# Reading a minibinder's interface with a PIN-like protein

The starting design is an 87-residue minibinder aimed at a DUF5615 family PIN-like protein from an Ignavibacteria bacterium.

Target sequence: MSLLFDNNLSVKLVQLLSDCFPGSVHVIDIGMQNSNDLDIWKYAKDKDLTIVSKDKDFYHLSSALGSPPKLIWMIVGNCKIMDTVDIIRTNQEEIIDFILGGKDMLVLERSQI

Starting design: QNARARQTNGFGPPSDVNDPEELEKHAKAMYVRALRKVKAEQGIELSYEELEKEIDPEILEKFKKILKEAKNESFEEVMEKLKKLLQ

The predicted pose of the binder on its target:
């Protein structure tokens, strides 16, 4: 199960999560760091990738178009890289169930204090 | 850090319906989704770009009202209301 990380997430996530999500890539890895969101959406659909992003534009694309591709929308604010890693690792089973399931979008929201 | 996980088909986390920019973006997304369903029932498949060009501003305002007032309605119930406005 391969993820596609958007520009608002660190390229380092590819390596840091390579044990759980091998074969995942960042938009930098595929040369799409300057592409518009709709082109990234179409690429992910074609390559059977699940988009991971903090960007509301992808949320709106998912609402408009539905899956594929599936979207993981992270509402996590400006957390540290390792916090992002921990959120994805802690939710690994839910992410796998989501990718294999019938829903268009998974929302991962950090608890606010 | 713990995170809450929730799966959805287009009502994701509540958009801030009191934020006019977010309400418009959400309403446009749902307009595209409803219009695609209506066109598909007619045997017509349009691209995202073609669907977006067909958004009627007057109907979009009615969509915003429906979305703002949806409290206990399912996605399917709301989608049926939206589709009726496009027919």
């Amino acid at each position: 199960m391969s993820l596609l990380f958007d520009n608002n997430l660190s390229v380092k996530l590819v390596q840091l999560l390579s044990d759980c999500f091998p074969g995942s890539v960042h938009v930098i890895d595929i040369g799409m760091q300057n592409s518009n969101d709709l082109d990234i959406w179409k690429y992910a659909k074609d390559k059977d990738l699940t988009i991971v992003s903090k960007d509301k534009d992808f949320y709106h694309l998912s609402s408009a178009l539905g899956s594929p591709p599936k979207l993981i929308w992270m509402i996590v604010g400006n957390c540290k890289i390792m916090d992002t890693v921990d959120i994805i690792r802690t939710n690994q089973e839910e992410i796998i169930d989501f990718i294999l399931g019938g829903k268009d979008m998974l929302v991962l929201e950090r608890s606010q204090i | 850090q713990n995170a809450r996980a929730r799966q959805t088909n287009g009502f994701g986390p509540p958009s801030d319906v009191n934020d006019p920019e977010e309400l418009e973006k959400h309403a446009k997304a749902m307009y595209v989704r409803a219009l695609r369903k209506v066109k598909a029932e007619q045997g017509i498949e349009l691209s995202y770009e073609e669907l977006e060009k067909e958004i009627d501003p007057e109907i979009l305002e009615k969509f915003k009202k429906i979305l703002k007032e949806a409290k206990n309605e399912s996605f399917e119930e709301v989608m049926e209301k939206l589709k009726k406005l496009l027919q």

The binder's first strand pairs with the target's strand around Met105 to Glu109. After a loop, its first helix lies along target residues Lys56 to Leu65, and its second helix reaches target Leu38 and Lys42.

All structures and binding effects here are computed, with none measured in the laboratory. Each round mutates the current lead, meaning the best-ranked design so far. Mutated residues always belong to the binder.

## Round 1

Asn2, on the binder's strand, only grazes target Arg110 and Ser111. What does Asn2 to His do?

Prediction: The ranking holds about level. His2 pairs its backbone with target Ser111, a bond that needs no particular side chain. The starting design remains the lead.

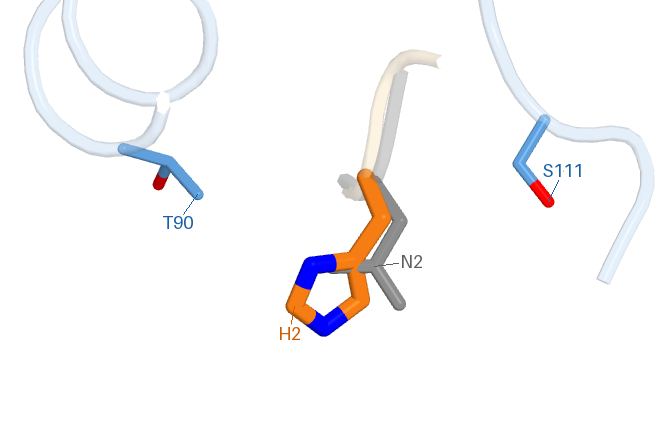
Asn2 to His near target Thr90 and Ser111, with the old side chain gray, the new one orange and target residues blue. These views use one predicted model apiece and draw its polar contacts as dashes; the description keeps to bonds found in a majority of the models.

## Round 2

Ala3 rests against target Ile87. How does Ala3 to Leu fare together with Asn2 to His?

Prediction: Again the rank is essentially unchanged, and the lead stays. Leu3 adds target Leu108, Glu109 and Arg110 to its contacts, and His2 meets target Ser111 and Ile113. Binder Ala5 loses touch with target Glu94, which may offset the gains.

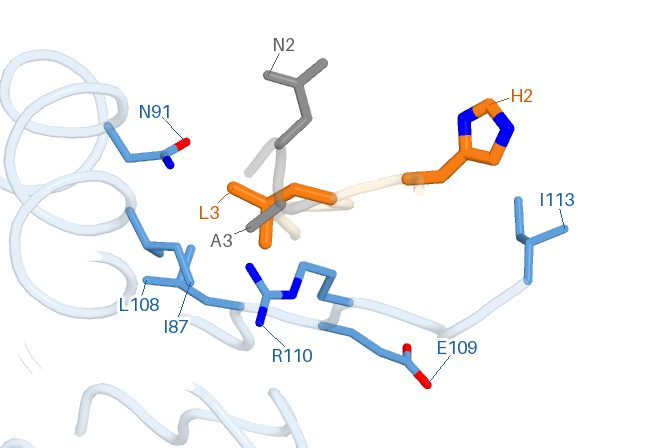
Ala3 to Leu and Asn2 to His beside target Ile87, Leu108, Arg110 and Ile113.

## Round 3

Arg6 pairs with target Val107, Phe11 brushes target Tyr59, Lys25 lies against target His60, and Arg36 bonds to target Leu65's backbone. What follows from Arg6 to Glu, Phe11 to Met, Lys25 to Glu and Arg36 to Glu?

Prediction: The variant ranks far lower, with no reliable placement on the target. Reversing three charges near acidic target residues such as Asp57 and Glu109 may cause repulsion, but no single mutation can be blamed.

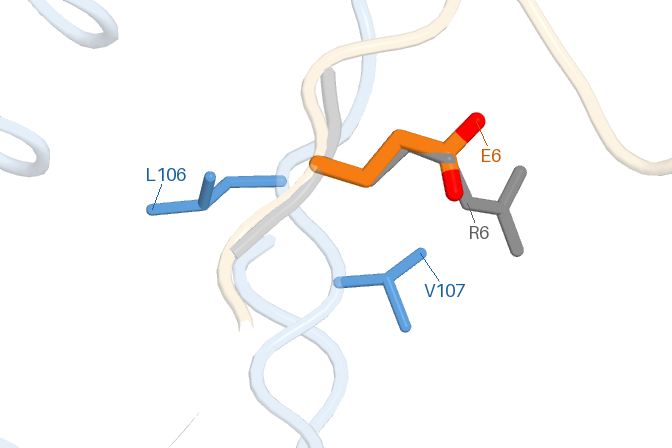
Arg6 to Glu beside target Leu106 and Val107.

## Round 4

Ala5 touches target Glu94, while Glu22 forms a salt bridge with target Lys56 and a hydrogen bond with target His60. How do Ala5 to Ser and Glu22 to Met compare?

Prediction: This pair ranks lower. Ser5 gains a hydrogen bond to target Glu94 as binder Gln7 loses its own. Met22 still touches target Lys56 but gives up the polar links, a plausible cost that binder His26's new contact with target Tyr59 does not recover.

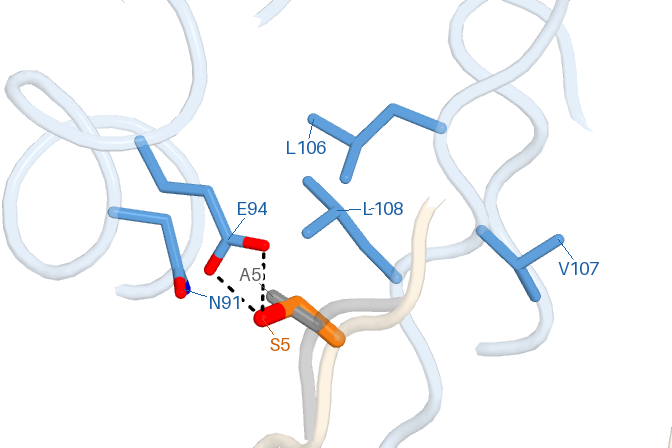
Ala5 to Ser near target Asn91, Glu94 and Leu108.

## Round 5

Ala29, in the first helix, sits against target His60, Ser63 and Ala64. What is the effect of Ala29 to Glu?

Prediction: It ranks lower. Glu29 hydrogen-bonds to target His60, but binder Glu22 loses its bond to that residue and binder Tyr48 leaves target Leu61. The longer side chain probably disturbs a close fit.

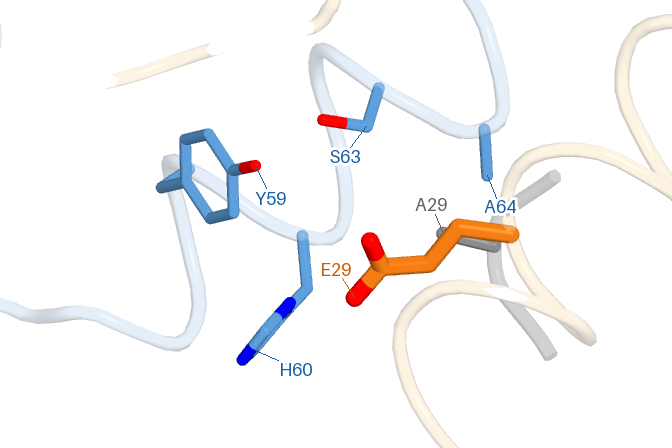
Ala29 to Glu facing target His60, Ser63 and Ala64.

## Round 6

Thr8 pairs with target Asp104 and Met105, and Pro14 has no lasting partner. What happens when Thr8 to Val and Pro14 to Asp join Asn2 to His and Ala3 to Leu, at the sites near target Ser111 and Ile87?

Prediction: The combination ranks higher, and all four mutations enter the lead. His2 and Leu3 make much the same contacts as before. Val8 keeps the pairing, Asp14 touches target Trp73, and binder Arg4 gains a salt bridge to target Glu109.

Since His2 and Leu3 were neutral together, the gain likely involves Val8, Asp14 or both. Valine favors strands and offers target Met105 a nonpolar neighbor.

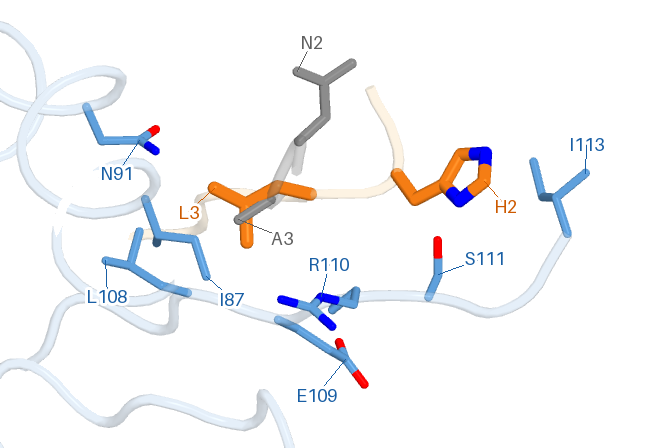
Ala3 to Leu and Asn2 to His with target Ile87, Leu108, Ser111 and Ile113.

## Round 7

Asp14 touches target Trp73. Arg33 bonds to the backbone of target Ser62 and Ser63 and forms a salt bridge with target Asp104. Where do Asp14 to Glu and Arg33 to Met leave the design?

Prediction: It falls far lower and cannot be placed with confidence. Methionine lacks arginine's charge and hydrogen-bond donors, making it the likelier cause, though Glu14 may contribute.

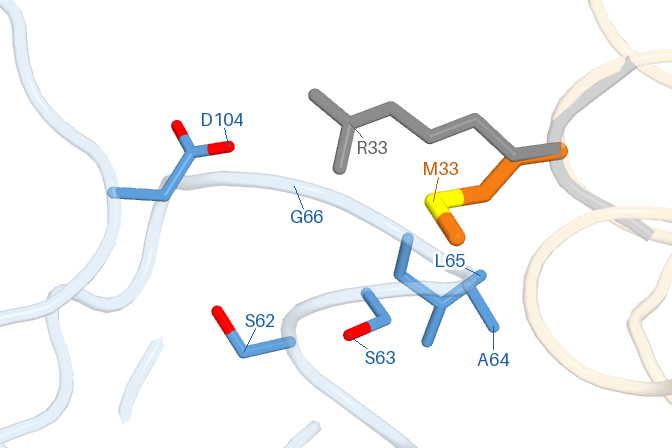
Arg33 to Met, overlaid on the lead's pose near target Ser62, Ser63 and Asp104.

## Round 8

Arg4 meets target Glu109 through both backbone pairing and a salt bridge. Does Arg4 to Lys matter?

Prediction: The rank hardly moves, so Arg4 stays. Lys4 keeps the pairing without the salt bridge, and binder Gly10 loses its bond to target Ser63. The bridge appears dispensable, perhaps because it is exposed to water.

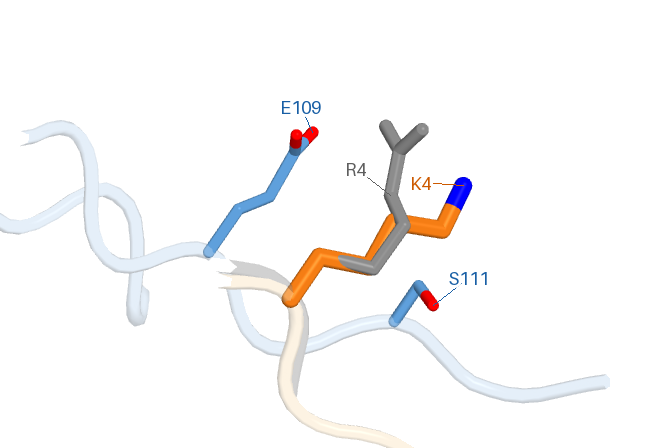
Arg4 to Lys beside target Glu109 and Ser111.

## Round 9

His2 pairs with target Ser111, Glu22 links target Lys56 and His60, Met30 skims target Ser63, and Arg33 reaches target Asp104. What comes of His2 to Tyr, Glu22 to Phe, Met30 to Leu and Arg33 to Trp?

Prediction: A far lower rank results, without a dependable binding pose. Aromatic rings cannot replace the salt bridges at 22 and 33, which may explain much of the drop.

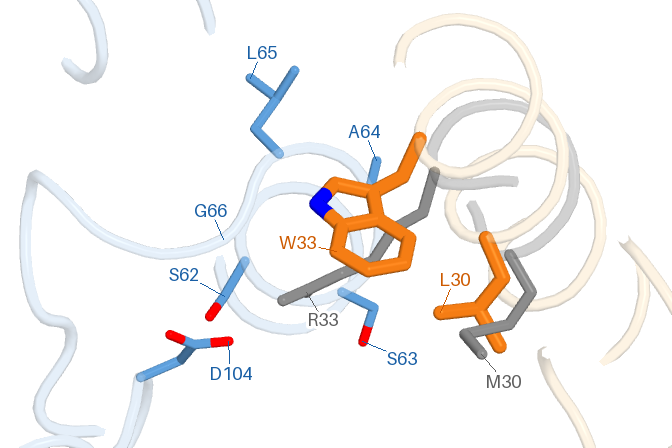
Arg33 to Trp and Met30 to Leu, overlaid on the lead's pose near target Ser63 and Asp104.

## Round 10

Ala5 touches target Glu94, Val8 target Met105, Ala29 target Ala64, and Tyr48 target Leu38, Leu61 and Leu65. How do Ala5 to Asn, Val8 to Thr, Ala29 to Asn and Tyr48 to Trp fare?

Prediction: They rank far lower, leaving the pose uncertain. Crowding at 29 would fit round 5, but the four effects cannot be separated.

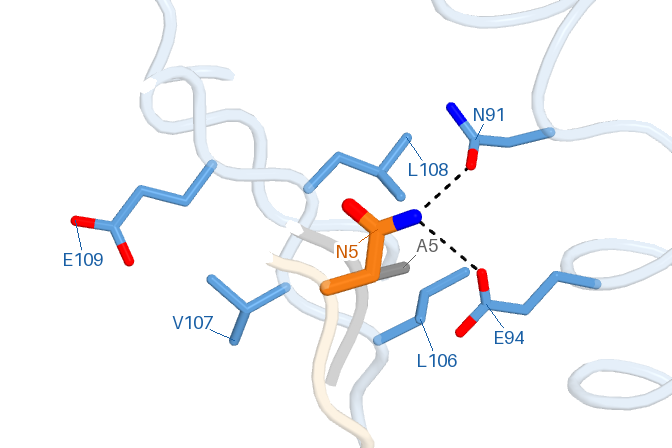
Ala5 to Asn among target Asn91, Glu94 and Leu108.

## Round 11

His2 pairs with target Ser111, Gly10's backbone bonds to target Tyr59 and Ser63, and Ala29 and Arg33 flank target Ala64. What about His2 to Glu, Gly10 to Leu, Ala29 to Phe and Arg33 to Tyr?

Prediction: No convincing complex emerges, and the variant ranks far lower. Added bulk at 10 and 29 could obstruct the fit, while tyrosine lacks the charge to pair with target Asp104.

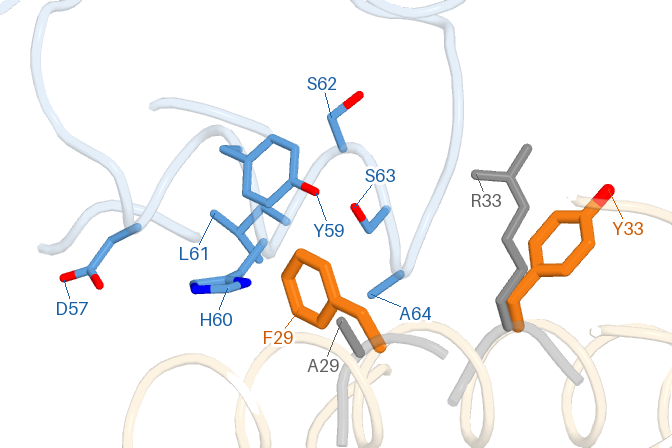
Ala29 to Phe and Arg33 to Tyr, overlaid on the lead's pose near target His60, Ser63 and Ala64.

## Round 12

Gly10 bonds to target Tyr59 and Ser63, Glu22 bridges to target Lys56, His26 grazes target His60, and Tyr48 covers the target's leucines. What do Gly10 to Ile, Glu22 to Trp, His26 to Asp and Tyr48 to Met bring?

Prediction: The set ranks far lower and has no trustworthy pose. Branched isoleucine may forbid a loop shape that glycine allows, and the lost salt bridge is another candidate.

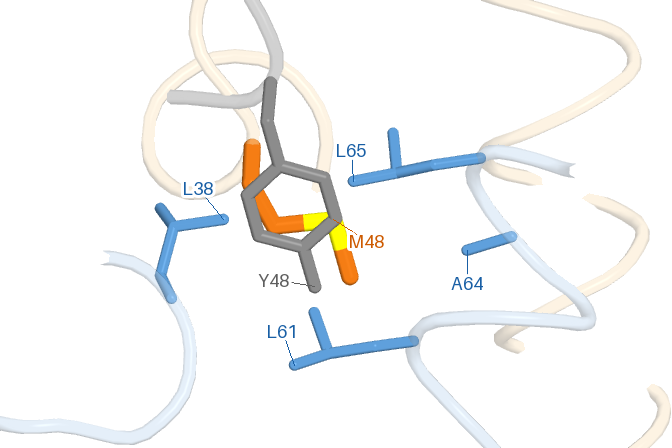
Tyr48 to Met facing target Leu38, Leu61 and Leu65.

## Round 13

Arg4 and Arg6 form salt bridges with target Glu109, Gln7 hydrogen-bonds to target Glu94, and Arg33 links target Ser62, Ser63 and Asp104. How does the design respond to Arg4 to Lys, Arg6 to Tyr, Gln7 to Glu and Arg33 to His?

Prediction: It ranks far lower. Tyr6 hydrogen-bonds to target Glu109, but the salt bridges there vanish. Glu7 loses the bond to target Glu94, and the shorter His33 misses target Ser62 and Asp104. Binder Val8 also unpairs from target Asp104. Lys4 alone was neutral, so suspicion falls on the other three.

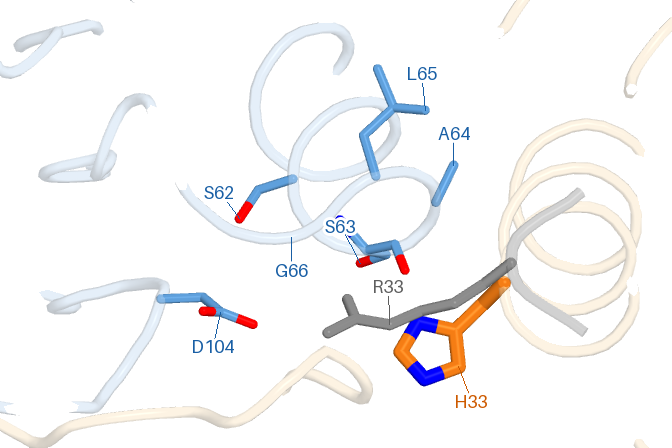
Arg33 to His near target Ser62, Ser63 and Asp104.

## Round 14

Ala29 nestles against target His60, Ser63 and Ala64. What does Ala29 to Phe do on its own?

Prediction: The design drops far lower and loses any well-defined placement. With glutamate also ranking lower here, the simplest inference is that the helices approach too closely for a large side chain.

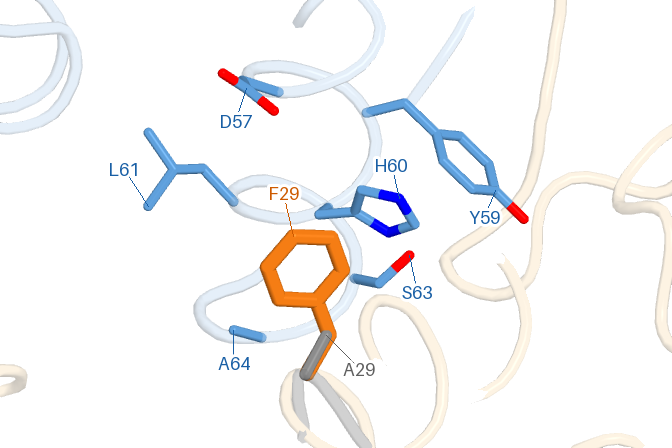
Ala29 to Phe, overlaid on the lead's pose beside target His60, Ser63 and Ala64.

## Round 15

Gly10 and Arg33 both hydrogen-bond to target Ser63. Where do Gly10 to Pro and Arg33 to Asn rank?

Prediction: Far lower, with the binder's position unresolved. Proline stiffens the loop and has no backbone NH, while asparagine is short and uncharged. Either could be responsible.

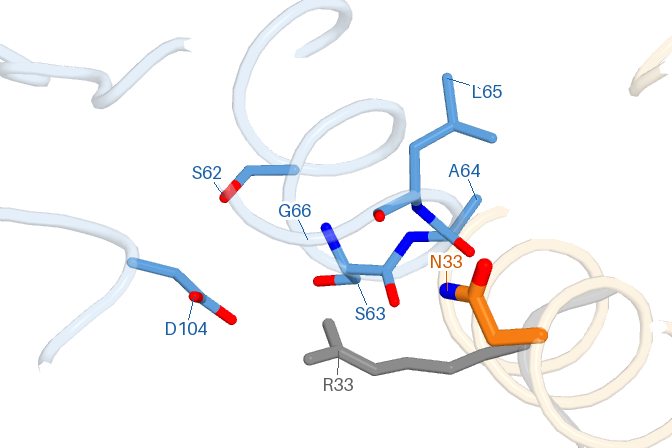
Gly10 to Pro is paired with Arg33 to Asn, the latter overlaid here on the lead's pose near target Ser63 and Asp104.

## Round 16

Asp14 touches target Trp73 and Ala29 target Ala64. Arg36 bonds to target Leu65's backbone, close to the like charge of target Lys45, and Tyr48 covers the target's leucines. What results from Asp14 to Glu, Ala29 to Asn, Arg36 to Trp and Tyr48 to Gly?

Prediction: This variant ranks far lower, with no credible pose. Glycine removes the side chain covering the leucines and Asn29 may crowd its site, though neither is tested alone.

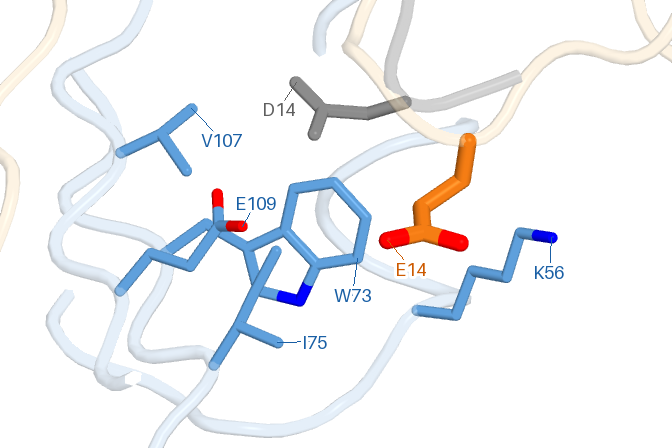
Asp14 to Glu near target Lys56, Trp73 and Val107.

## Round 17

Gly12, in the binder's loop, makes only slight contact with target Tyr59. What does Gly12 to Leu change?

Prediction: It ranks higher and joins the lead. Leu12 lies against target Trp73 and Val107, and its backbone bonds to target Tyr59. Covering this nonpolar patch apparently outweighs the contacts lost by binder Arg6, Asp14 and Ala29, with target Val107, Trp73 and His60 respectively.

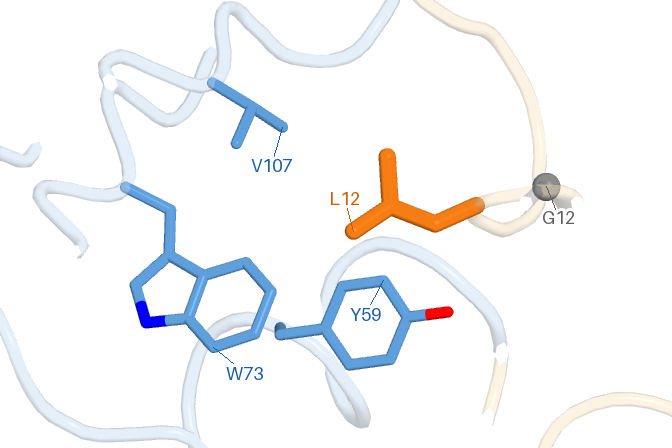
Gly12 to Leu with target Tyr59, Trp73 and Val107.

## Round 18

Gln7 bonds to target Glu94, Phe11 skims target Tyr59 and Ser63, Arg33 bridges to target Asp104, and Tyr48 meets the target's leucines. How do Gln7 to Glu, Phe11 to Leu, Arg33 to Gln and Tyr48 to Met perform?

Prediction: They rank far lower, and no firm pose is found. Glu7 would put a negative charge beside target Glu94, and Gln33 cannot form a salt bridge, so both are plausible contributors.

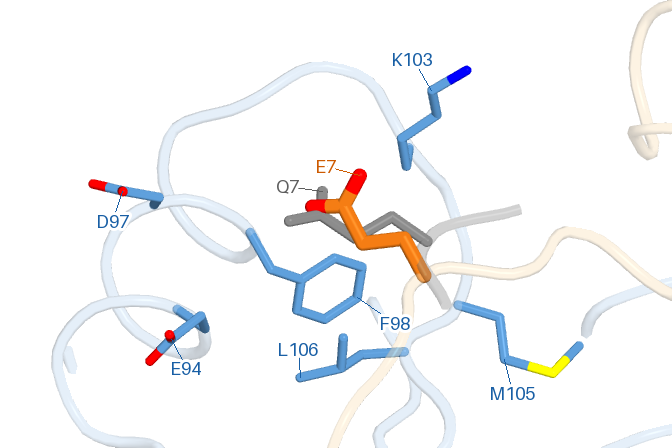
Gln7 to Glu near target Glu94, Asp97, Phe98 and Lys103.

## Round 19

Ala5 touches target Glu94, and Arg36 bonds to target Leu65's backbone near target Lys45. What do Ala5 to Val and Arg36 to Lys do?

Prediction: The pair ranks higher and is carried forward. Val5 adds contact with target Leu108, while Lys36 keeps the backbone bond without the close approach to target Lys45. Binder Gln7 now reaches target Leu106, and binder Gly10 bonds to target Asp104. Better nonpolar contact, less repulsion or both may be at work.

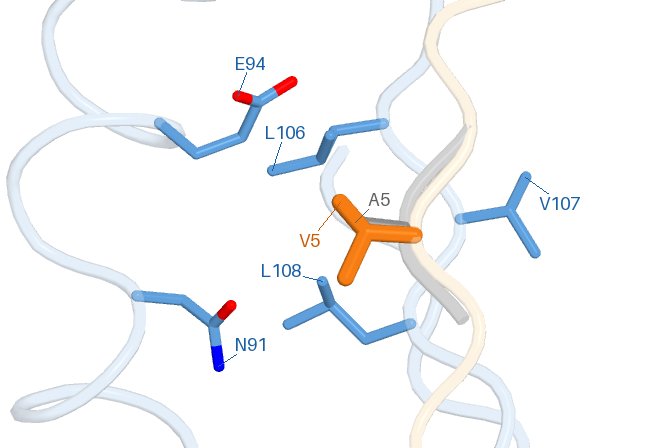
Ala5 to Val among target Glu94, Leu106 and Leu108.

## What this target wants

The best design is that of round 19, carrying His2, Leu3, Val5, Val8, Leu12, Asp14 and Lys36. It ranks far higher than the start, with a confidently predicted interface.

Final design: QHLRVRQVNGFLPDSDVNDPEELEKHAKAMYVRALKKVKAEQGIELSYEELEKEIDPEILEKFKKILKEAKNESFEEVMEKLKKLLQ

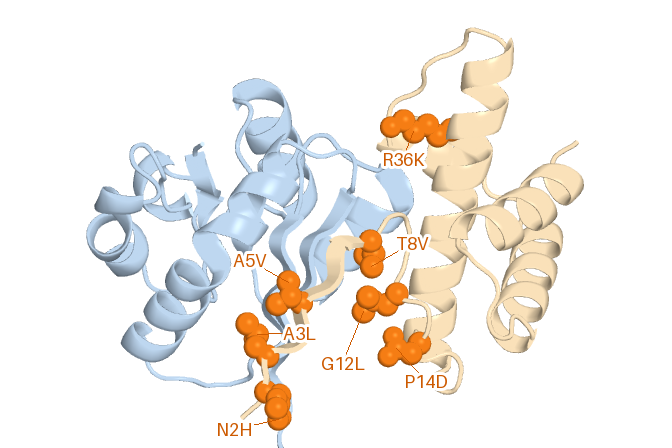
The final complex, with the target pale blue, the binder pale orange and side chains that differ from the start as orange spheres.

The predictions favor a binder strand paired with the target from Asp104 to Ser111, with modest nonpolar side chains at 5 and 8 and a neutral hydrogen-bond donor at 7 for target Glu94. Binder positions 2 to 4 seem more forgiving. In the loop, the clearest gain comes from leucine at 12, covering target Trp73 and Val107.

Along the binder's helices, they favor a small residue at 29, glutamate at 22 for target Lys56 and His60, arginine at 33 for target Ser62, Ser63 and Asp104, lysine at 36 for target Leu65's backbone, and tyrosine at 48 over the target's leucines.

They most directly discourage bulk at binder position 29. Every variant replacing the binder's Gly10, Glu22, Arg33 or Tyr48, or putting an acid at 7, also ranks lower, but always with other mutations present, so those cautions are less certain.